Shaping an antibody Fv against a bacterial cupin

The surface this antibody covers is a patch of loops and strands, bordered by helix, on a bacterial cupin type-2 domain-containing protein. It mixes charged side chains with hydrophobic ones. All structures and binding effects here are computed rather than measured, and the predictions may be mistaken.

The target sequence, which may be a single domain of the protein: MQQPDSSAVVRLGGIELTFLVDETQGSGDLVIFEFLVQPGARVPEPHYHRAVDEFVYGLEGTLTSTVNGEAHELKAGESLMIPRGVKHHHANLHDAPAKALVTLNPGSIGKRYFEEVREAMSDGPPDRTRIIEIMARYELVVL

The starting design: VH: QVQLLESGAELARPGASVKLSCKASGYTFTDFDMQWVRQRPGQGLEWIGAIDPKIGKARYSQKFKGKATLTADTSSSTASMQLSSLASEDSAVYYCARDDPEGFYWGQGTSVTVSS VL: DIQMTQSPSSLSASLGGKVTITCKANQDIFFSLAWYQHKPGKGPRLLIYYADLLQSGISSRFSGSGSGRDYSFSISNLEPEDAATYYCLQEFLYPYTFGGGTKLEIK

Predicted starting complex, target first:
């Protein structure tokens, strides 16, 4: 049984990712993290993944997920399958924290990607161009 | 290179229907939604609707529900819009446009003229 | 549905000057906003996408900014060719919506 240590946690302002499986484990084809979003937290811009499927399972609160131009209120026990190529965005538009389990297949968008975003934010909010450039290297395509 | 080739100009009588086509090339047709936009003479741009060509699901502006019907034929890489019950208010230039990470790629426009 | 309020509806400016056009959404659109130039007899021309990214081949005299609900577009060092109608378009949620347009005249 694995339990995450402090090195498994990536914090991005009002967002916290706790990696249960990262891309260095197993075959590298699977990344799994808990995604905690505080009310009003700044979140990644709308995008799609060129090569990576995303599955989202609600754990606590309500996450507002926009998928292919349509909004969904994801509550505990509910799920969304977001195939590669599909534009999506997650936000917490409610007054309580929202938490979801996120699975990425394959693991090419993994812990390292989020660590690069965190490094880019180390001196305050970064230039959007820099964030978009990081996203592009991991094949997250903004729309 | 990406191209959207729209069908030719249409002249129609009130009450008729027309079908406009938009043939796509230079990309994988099913990867992006196809958008439809119009401009009436002296008016602004109006978004009509979009179709997901992979699954055939269309979305419409409320104004165009019942007026426009969007379809896609993946075997010919062609999106189509049927306009029904034409009225003089439907005289406009109609554009197809593909979504893109850097905004829309536009067709050249199709003129529709409705006159009695 | 998301409503886009574009201001002003028209303006006149002198060669070499600068103009600024705004679009306000009735909800957050998370930078999913484009700016188009439209001239009679031609299809719309993309200038700015994702709120502030310049389209390839477009002069850096055009710029965009904003976040949340409030977005701006500017043209500096105005040239005669800039006379056109300009539109914002939100691409966050269907139905997509254009702003009402801004007709720019160059004196």
């Amino acid at each position: 049984m694995q339990q995450p240590d402090s090195s498994a946690v990536v914090r991005l302002g009002g967002i916290e990712l706790t990696f249960l499986v990262d891309e260095t484990q197993g075959s590298g084809d699977l990344v799994i993290f808990e995604f905690l979003v505080q009310p009003g937290a700044r979140v990644p811009e709308p995008h799609y993944h060129r090569a990576v499927d995303e599955f989202v399972y609600g754990l606590e609160g309500t996450l507002t997920s926009t998928v292919n131009g349509e909004a969904h209120e994801l509550k505990a026990g509910e799920s969304l399958m977001i195939p590669r190529g599909v534009k999506h965005h997650h936000a917490n538009l409610h007054d309580a924290p929202a938490k979801a389990l996120v699975t990425l297949n394959p693991g090419s968008i993994g812990k390292r990607y989020f660590e690069e975003v965190r490094e880019a934010m180390s001196d305050g909010p970064p230039d959007r161009t820099r964030i978009i450039e990081i996203m592009a290297r991991y094949e997250l395509v903004v729309l | 290179q990406v191209q959207l080739l729209e069908s030719g100009a249409e002249l129609a009588r009130p009450g008729a229907s027309v079908k406009l086509s938009c043939k796509a090339s230079g990309y994988t047709f099913t990867d992006f939604d196809m958008q439809w936009v119009r401009q009436r003479p002296g008016q602004g741009l109006e978004w009509i609707g979009a179709i997901d060509p992979k699954i055939g699901k269309a979305r419409y502006s409320q104004k165009f529900k019942g007026k426009a019907t969007l379809t896609a034929d993946t075997s010919s890489s062609t999106a189509s819009m049927q306009l029904s019950s034409l009225a003089s208010e439907d005289s406009a230039v109609y554009y197809c446009a593909r979504d893109d990470p850097e905004g829309f790629y536009w067709g050249q426009g199709t003129s529709v003229t409705v006159s009695s | 549905d998301i409503q886009m309020t574009q201001s002003p509806s028209s303006l006149s400016a002198s060669l070499g000057g600068k103009v600024t056009i705004t679009c306000k959404a009735n909800q957050d659109i998370f930078f999913s906003l484009a700016w188009y130039q439209h001239k009679p007899g031609k299809g719309p021309r993309l200038l700015i996408y994702y709120a502030d990214l310049l389209q390839s081949g477009i002069s850096s005299r055009f710029s965009g900014s904003g976040s949340g609900r409030d977005y701006s577009f500017s043209i500096s060092n105005l040239e005669p060719e800039d006379a056109a109608t300009y539109y914002c378009l939100q691409e966050f949620l269907y139905p997509y919506t254009f702003g009402g347009g801004t007709k720019l005249e160059i004196k």

Numbering is sequential along each chain. Antibody residues are marked VH or VL, and all others belong to the target. At the start, the VL loops make most of the contacts, while VH Lys57 and VH Arg59 form salt bridges with target Glu70 and VH Pro101 rests on target Val141 and Leu143. Each round tests a mutation against the working design, the best one so far.

Problem 1. VL Tyr50, in CDR-L2, packs against target Glu45, Ile132, Val142 and Leu143 and has a backbone hydrogen bond with Arg128. What does VL Tyr50Trp do?

Solution. Predicted binding is much weaker, and the working design stays as it is. The calculation finds no reliable placement for the mutant, so its contacts cannot be read. The larger indole may simply not fit.

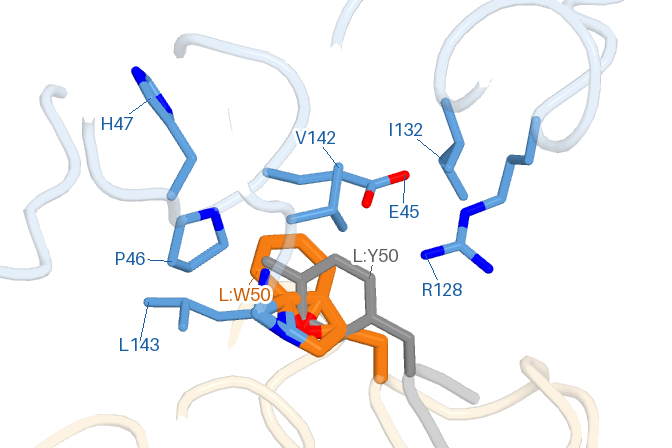
VL Tyr50Trp near target Glu45, Arg128, Ile132, Val142 and Leu143, with the old side chain gray, the new one orange and target residues blue. Dashes in these pictures mark polar contacts in a single prediction; a bond that most other predictions lack is treated as absent in the text.

Problem 2. VL Phe92, in CDR-L3, lies against target Pro46, Thr66 and His89. How does VL Phe92Leu fare?

Solution. Computed binding goes down sharply, and the phenylalanine stays. Leucine touches only Thr66. It is still hydrophobic, but probably lacks the reach and flat face needed to cover the proline and histidine rings.

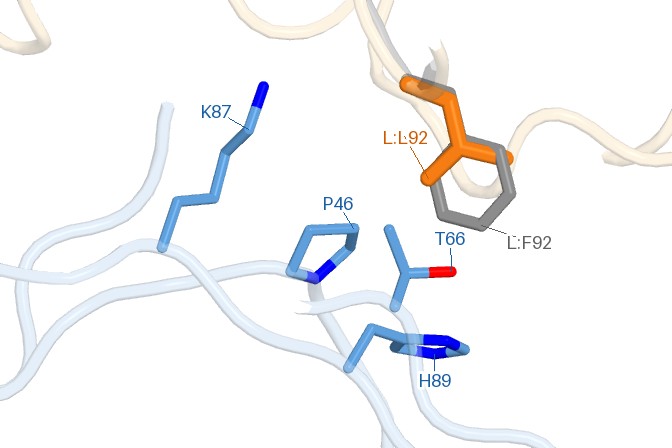
VL Phe92Leu beside target Pro46, Thr66 and His89.

Problem 3. VL Tyr50 has its ring among target Glu45, Ile132, Val142 and Leu143. What happens with VL Tyr50Gln?

Solution. Predicted binding is much stronger, and this becomes the working design. Glutamine gives up Ile132 but still packs against Val142 and Leu143, keeps the backbone hydrogen bond with Arg128, and forms a hydrogen bond to Glu45. The gain could come from that new bond or from a slimmer side chain relieving crowding.

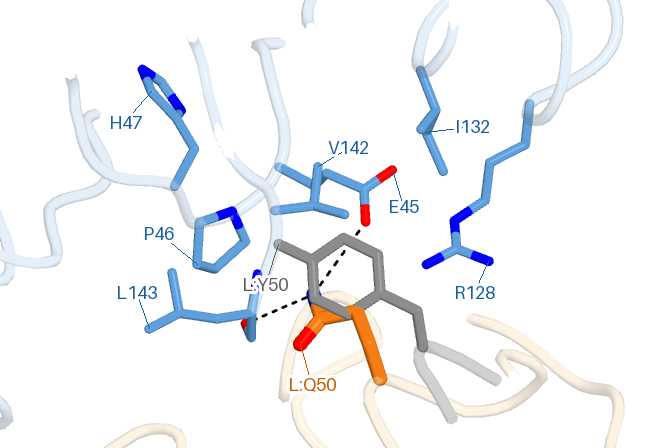
VL Tyr50Gln among target Glu45, Arg128, Ile132, Val142 and Leu143.

Problem 4. VL Phe31, in CDR-L1, rests on target Glu45 and Arg128. What is the effect of VL Phe31Tyr?

Solution. Computed binding is essentially unchanged, so the mutation is not kept. Tyrosine packs against the same residues, and its hydroxyl apparently finds no steady partner.

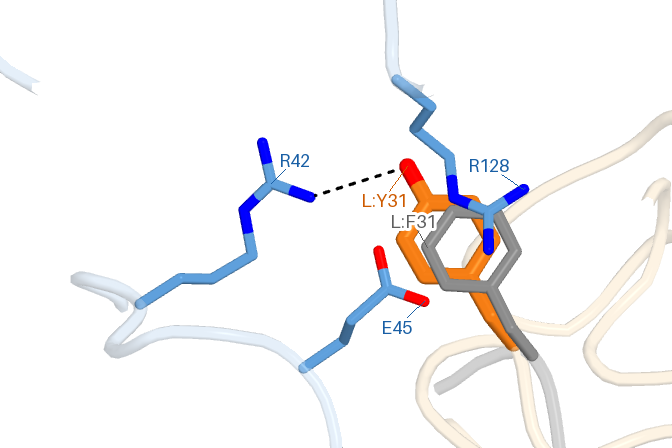
VL Phe31Tyr near target Arg42, Glu45 and Arg128.

Problem 5. VL Glu91, in CDR-L3, meets the target through a backbone hydrogen bond with Lys87. How does the calculation treat VL Glu91Tyr?

Solution. The mutation is favored and joins VL Gln50 in the working design. The hydrogen bond remains, and the ring now packs against target Leu143. Covering this hydrophobic side chain likely helps, as may removing a charge that had no salt bridge to the target.

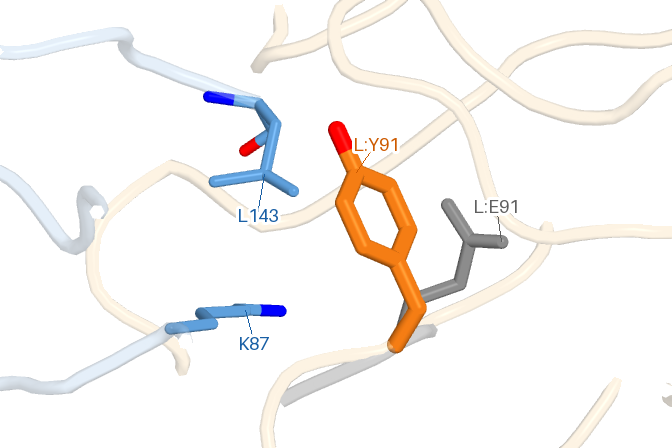
VL Glu91Tyr with target Lys87 and Leu143.

Problem 6. VL Gln50 hydrogen-bonds to target Glu45, packs against Val142 and Leu143, and has the backbone hydrogen bond with Arg128. What follows from VL Gln50Ala?

Solution. Computed binding goes up, and VL Ala50 is carried forward alongside VL Tyr91. Only the backbone bond with Arg128 survives, so the contacts alone do not explain the gain. The bond to Glu45 is evidently dispensable. Since tryptophan, tyrosine, glutamine and alanine do progressively better, the simplest inference is that this position is short of room.

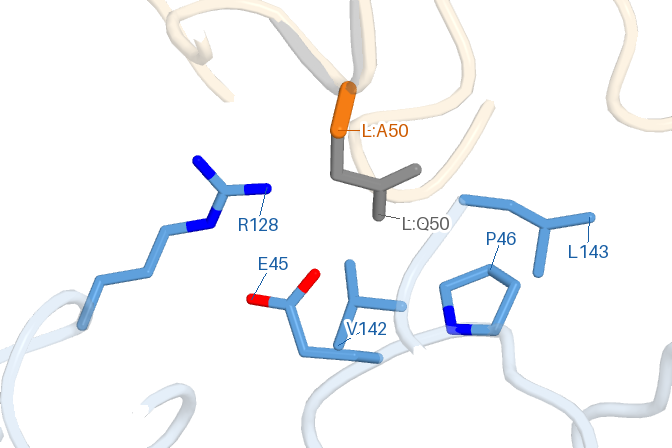
VL Gln50Ala near target Glu45, Arg128, Val142 and Leu143.

Problem 7. VL Phe31 still lies against target Glu45 and Arg128. What does VL Phe31Asn do?

Solution. Predicted binding holds about level, and the working design is unchanged. Asparagine touches Glu45 but no longer Arg128, which suggests that the ring's contact with the arginine is worth little.

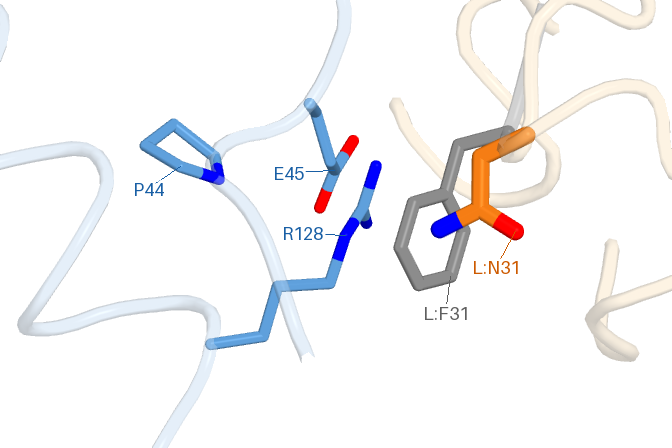
VL Phe31Asn beside target Pro44, Glu45 and Arg128.

Problem 8. VL Phe92 covers target Pro46, Thr66 and His89. How does VL Phe92Tyr compare?

Solution. The calculation has no real preference, so the phenylalanine remains. Tyrosine keeps the packing and adds hydrogen bonds to Thr66 and His89. These may only repay the cost of taking polar groups out of water. Set beside the leucine result, this points to the aromatic ring as the feature that matters.

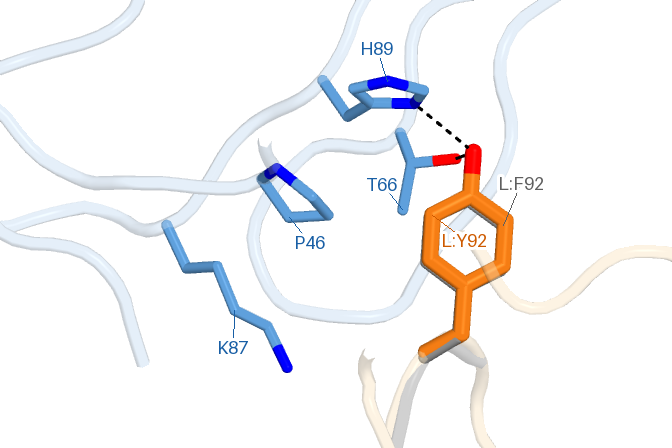
VL Phe92Tyr against target Pro46, Thr66 and His89.

Problem 9. VL Phe31 contacts target Glu45 and Arg128. What happens when VL Phe31Gly removes the side chain?

Solution. Computed binding hardly moves, and the mutation is not adopted. Glycine makes no lasting contact with the target. The ring therefore seems to add little overall, perhaps because its charged neighbors are as well served by water.

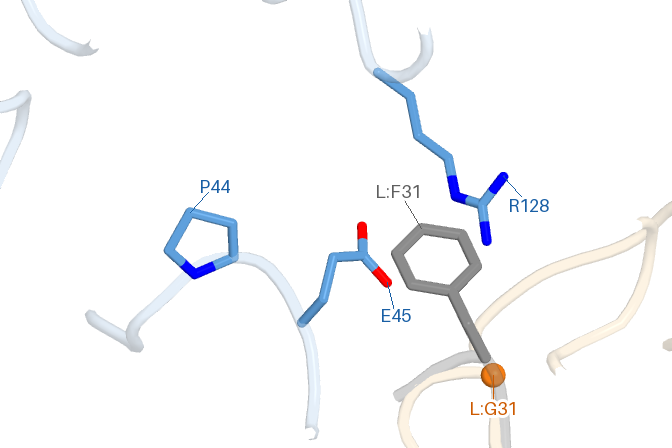
VL Phe31Gly near target Pro44, Glu45 and Arg128.

Problem 10. VL Ala50 has only its backbone hydrogen bond with target Arg128. What does VL Ala50Tyr do, restoring the starting residue with VL Tyr91 now present?

Solution. It is disfavored by the calculation, and the alanine stays. Tyrosine hydrogen-bonds to Glu45 and packs against Glu45, Pro46, Arg128, Val142 and Leu143. However, the backbone bond with Arg128 is gone, and VL Phe31 loses its contact with Glu45. The ring probably pushes its surroundings out of place, so a richer set of contacts need not mean a better fit.

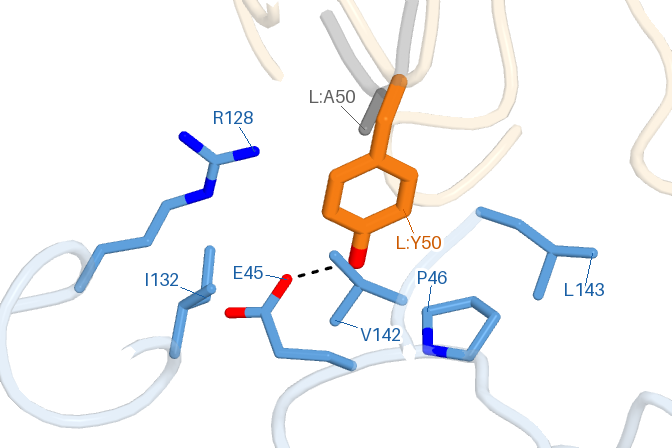
VL Ala50Tyr among target Glu45, Pro46, Arg128, Val142 and Leu143.

Problem 11. In the working design, VL Phe30 of CDR-L1 packs against target Arg42, Pro46 and His89. What is the effect of VL Phe30Tyr?

Solution. Predicted binding is about the same, and VL Phe30 is retained. Tyrosine touches the same residues without adding a hydrogen bond, so the hydroxyl seems to be tolerated but unused.

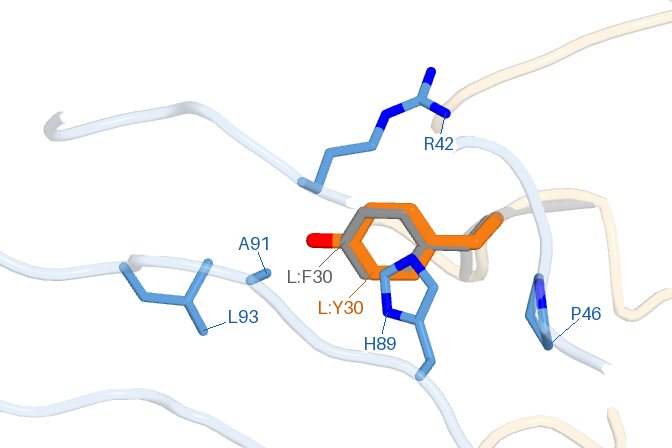
VL Phe30Tyr with target Arg42, Pro46 and His89.

Problem 12. VH Asp33, in CDR-H1, hydrogen-bonds to target Asn68 in the working design. How does VH Asp33Ala fare?

Solution. Computed binding falls steeply, so the aspartate stays. The mutant cannot be placed on the target with confidence. A carboxylate is a good acceptor for an asparagine amide, and alanine offers no substitute. That bond may anchor VH, although the aspartate could also help shape the antibody's own loops.

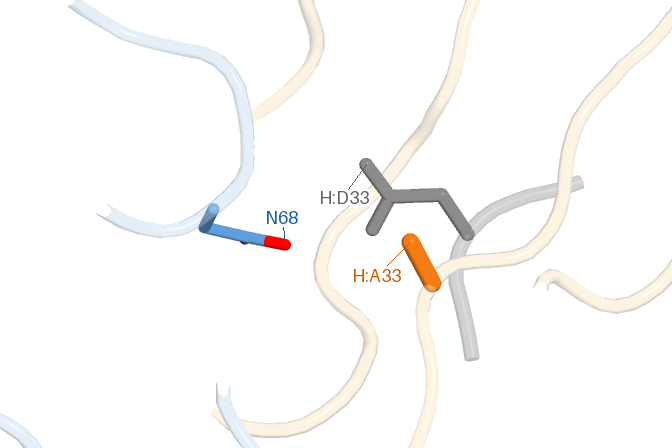
VH Asp33Ala next to target Asn68.

Problem 13. VL Tyr91 packs against target Leu143 and has a backbone hydrogen bond with Lys87. What follows from VL Tyr91Phe?

Solution. The mutation is neutral in the calculation, and the tyrosine remains. Phenylalanine preserves these interactions, and VL Ala50 now also touches Leu143. The advantage over glutamate thus appears to come from an uncharged ring, with no need for the hydroxyl.

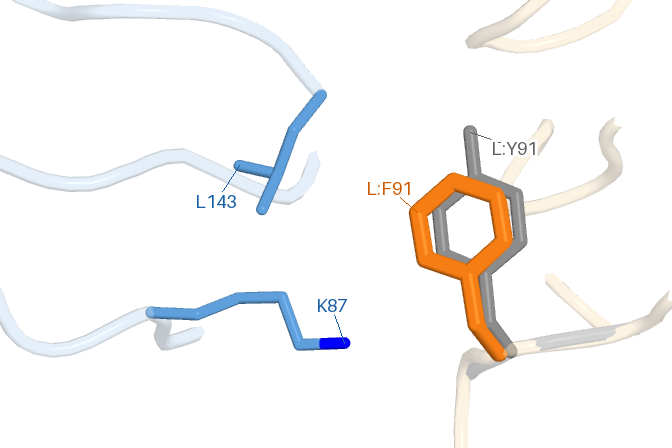
VL Tyr91Phe with target Lys87 and Leu143.

Problem 14. VL Phe31 rests on target Glu45 and Arg128. What does VL Phe31Tyr do now that the working design carries VL Ala50 and VL Tyr91?

Solution. Once again, predicted binding shows no clear change, and the mutation is left out. Tyrosine makes the same contacts as phenylalanine, so the altered surroundings seem to give its hydroxyl no new role.

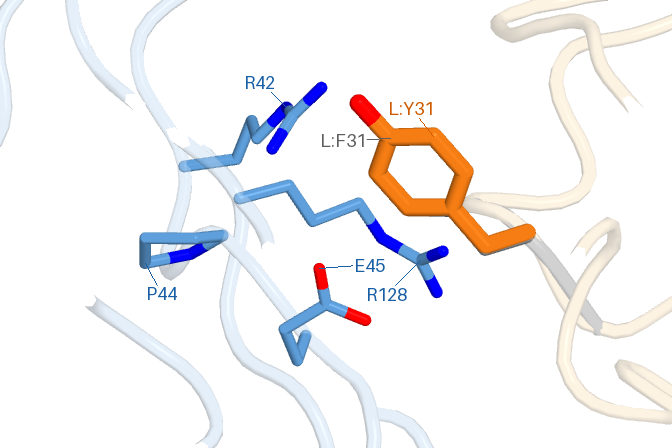
VL Phe31Tyr near target Arg42, Pro44, Glu45 and Arg128.

The best design overall is the one reached in round 6, which differs from the start by VL Tyr50Ala and VL Glu91Tyr. Its predicted binding is much stronger than that of the starting design, and its interface is modelled with confidence.

The final design: VH: QVQLLESGAELARPGASVKLSCKASGYTFTDFDMQWVRQRPGQGLEWIGAIDPKIGKARYSQKFKGKATLTADTSSSTASMQLSSLASEDSAVYYCARDDPEGFYWGQGTSVTVSS VL: DIQMTQSPSSLSASLGGKVTITCKANQDIFFSLAWYQHKPGKGPRLLIYAADLLQSGISSRFSGSGSGRDYSFSISNLEPEDAATYYCLQYFLYPYTFGGGTKLEIK

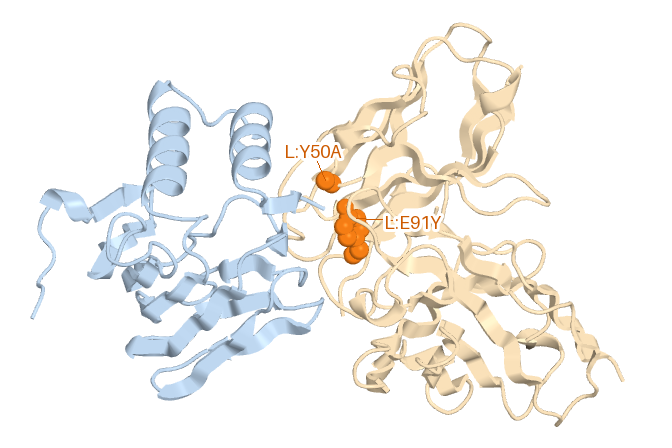
The whole final complex, with the target pale blue, the antibody pale orange and the changed side chains, VL Ala50 and VL Tyr91, as orange spheres.

For this target, the predictions favor an aromatic ring at VL 92, over target Pro46, Thr66 and His89, and another at VL 91, against target Leu143. Phenylalanine and tyrosine serve about equally at both. They also favor a small side chain at VL 50, with the backbone bond to target Arg128 intact, and aspartate at VH 33, facing target Asn68. VL 30 accepts phenylalanine or tyrosine, though nothing else was tried there, and VL 31 tolerates every residue tested, even glycine.

The modelled interface also includes salt bridges from VH Lys57 and VH Arg59 to target Glu70 and from VL Asp52 to target Arg128, packing by VH Pro101, VL Leu53 and VL Leu93, and a backbone hydrogen bond between VL Tyr94 and target Gly69. None of these antibody residues was mutated, so their importance is untested.

The predictions argue against bulky rings at VL 50, glutamate at VL 91, leucine at VL 92 and alanine at VH 33. They give no reward for adding a hydroxyl to the rings at VL 30, 31, 91 or 92, even where it brings new hydrogen bonds.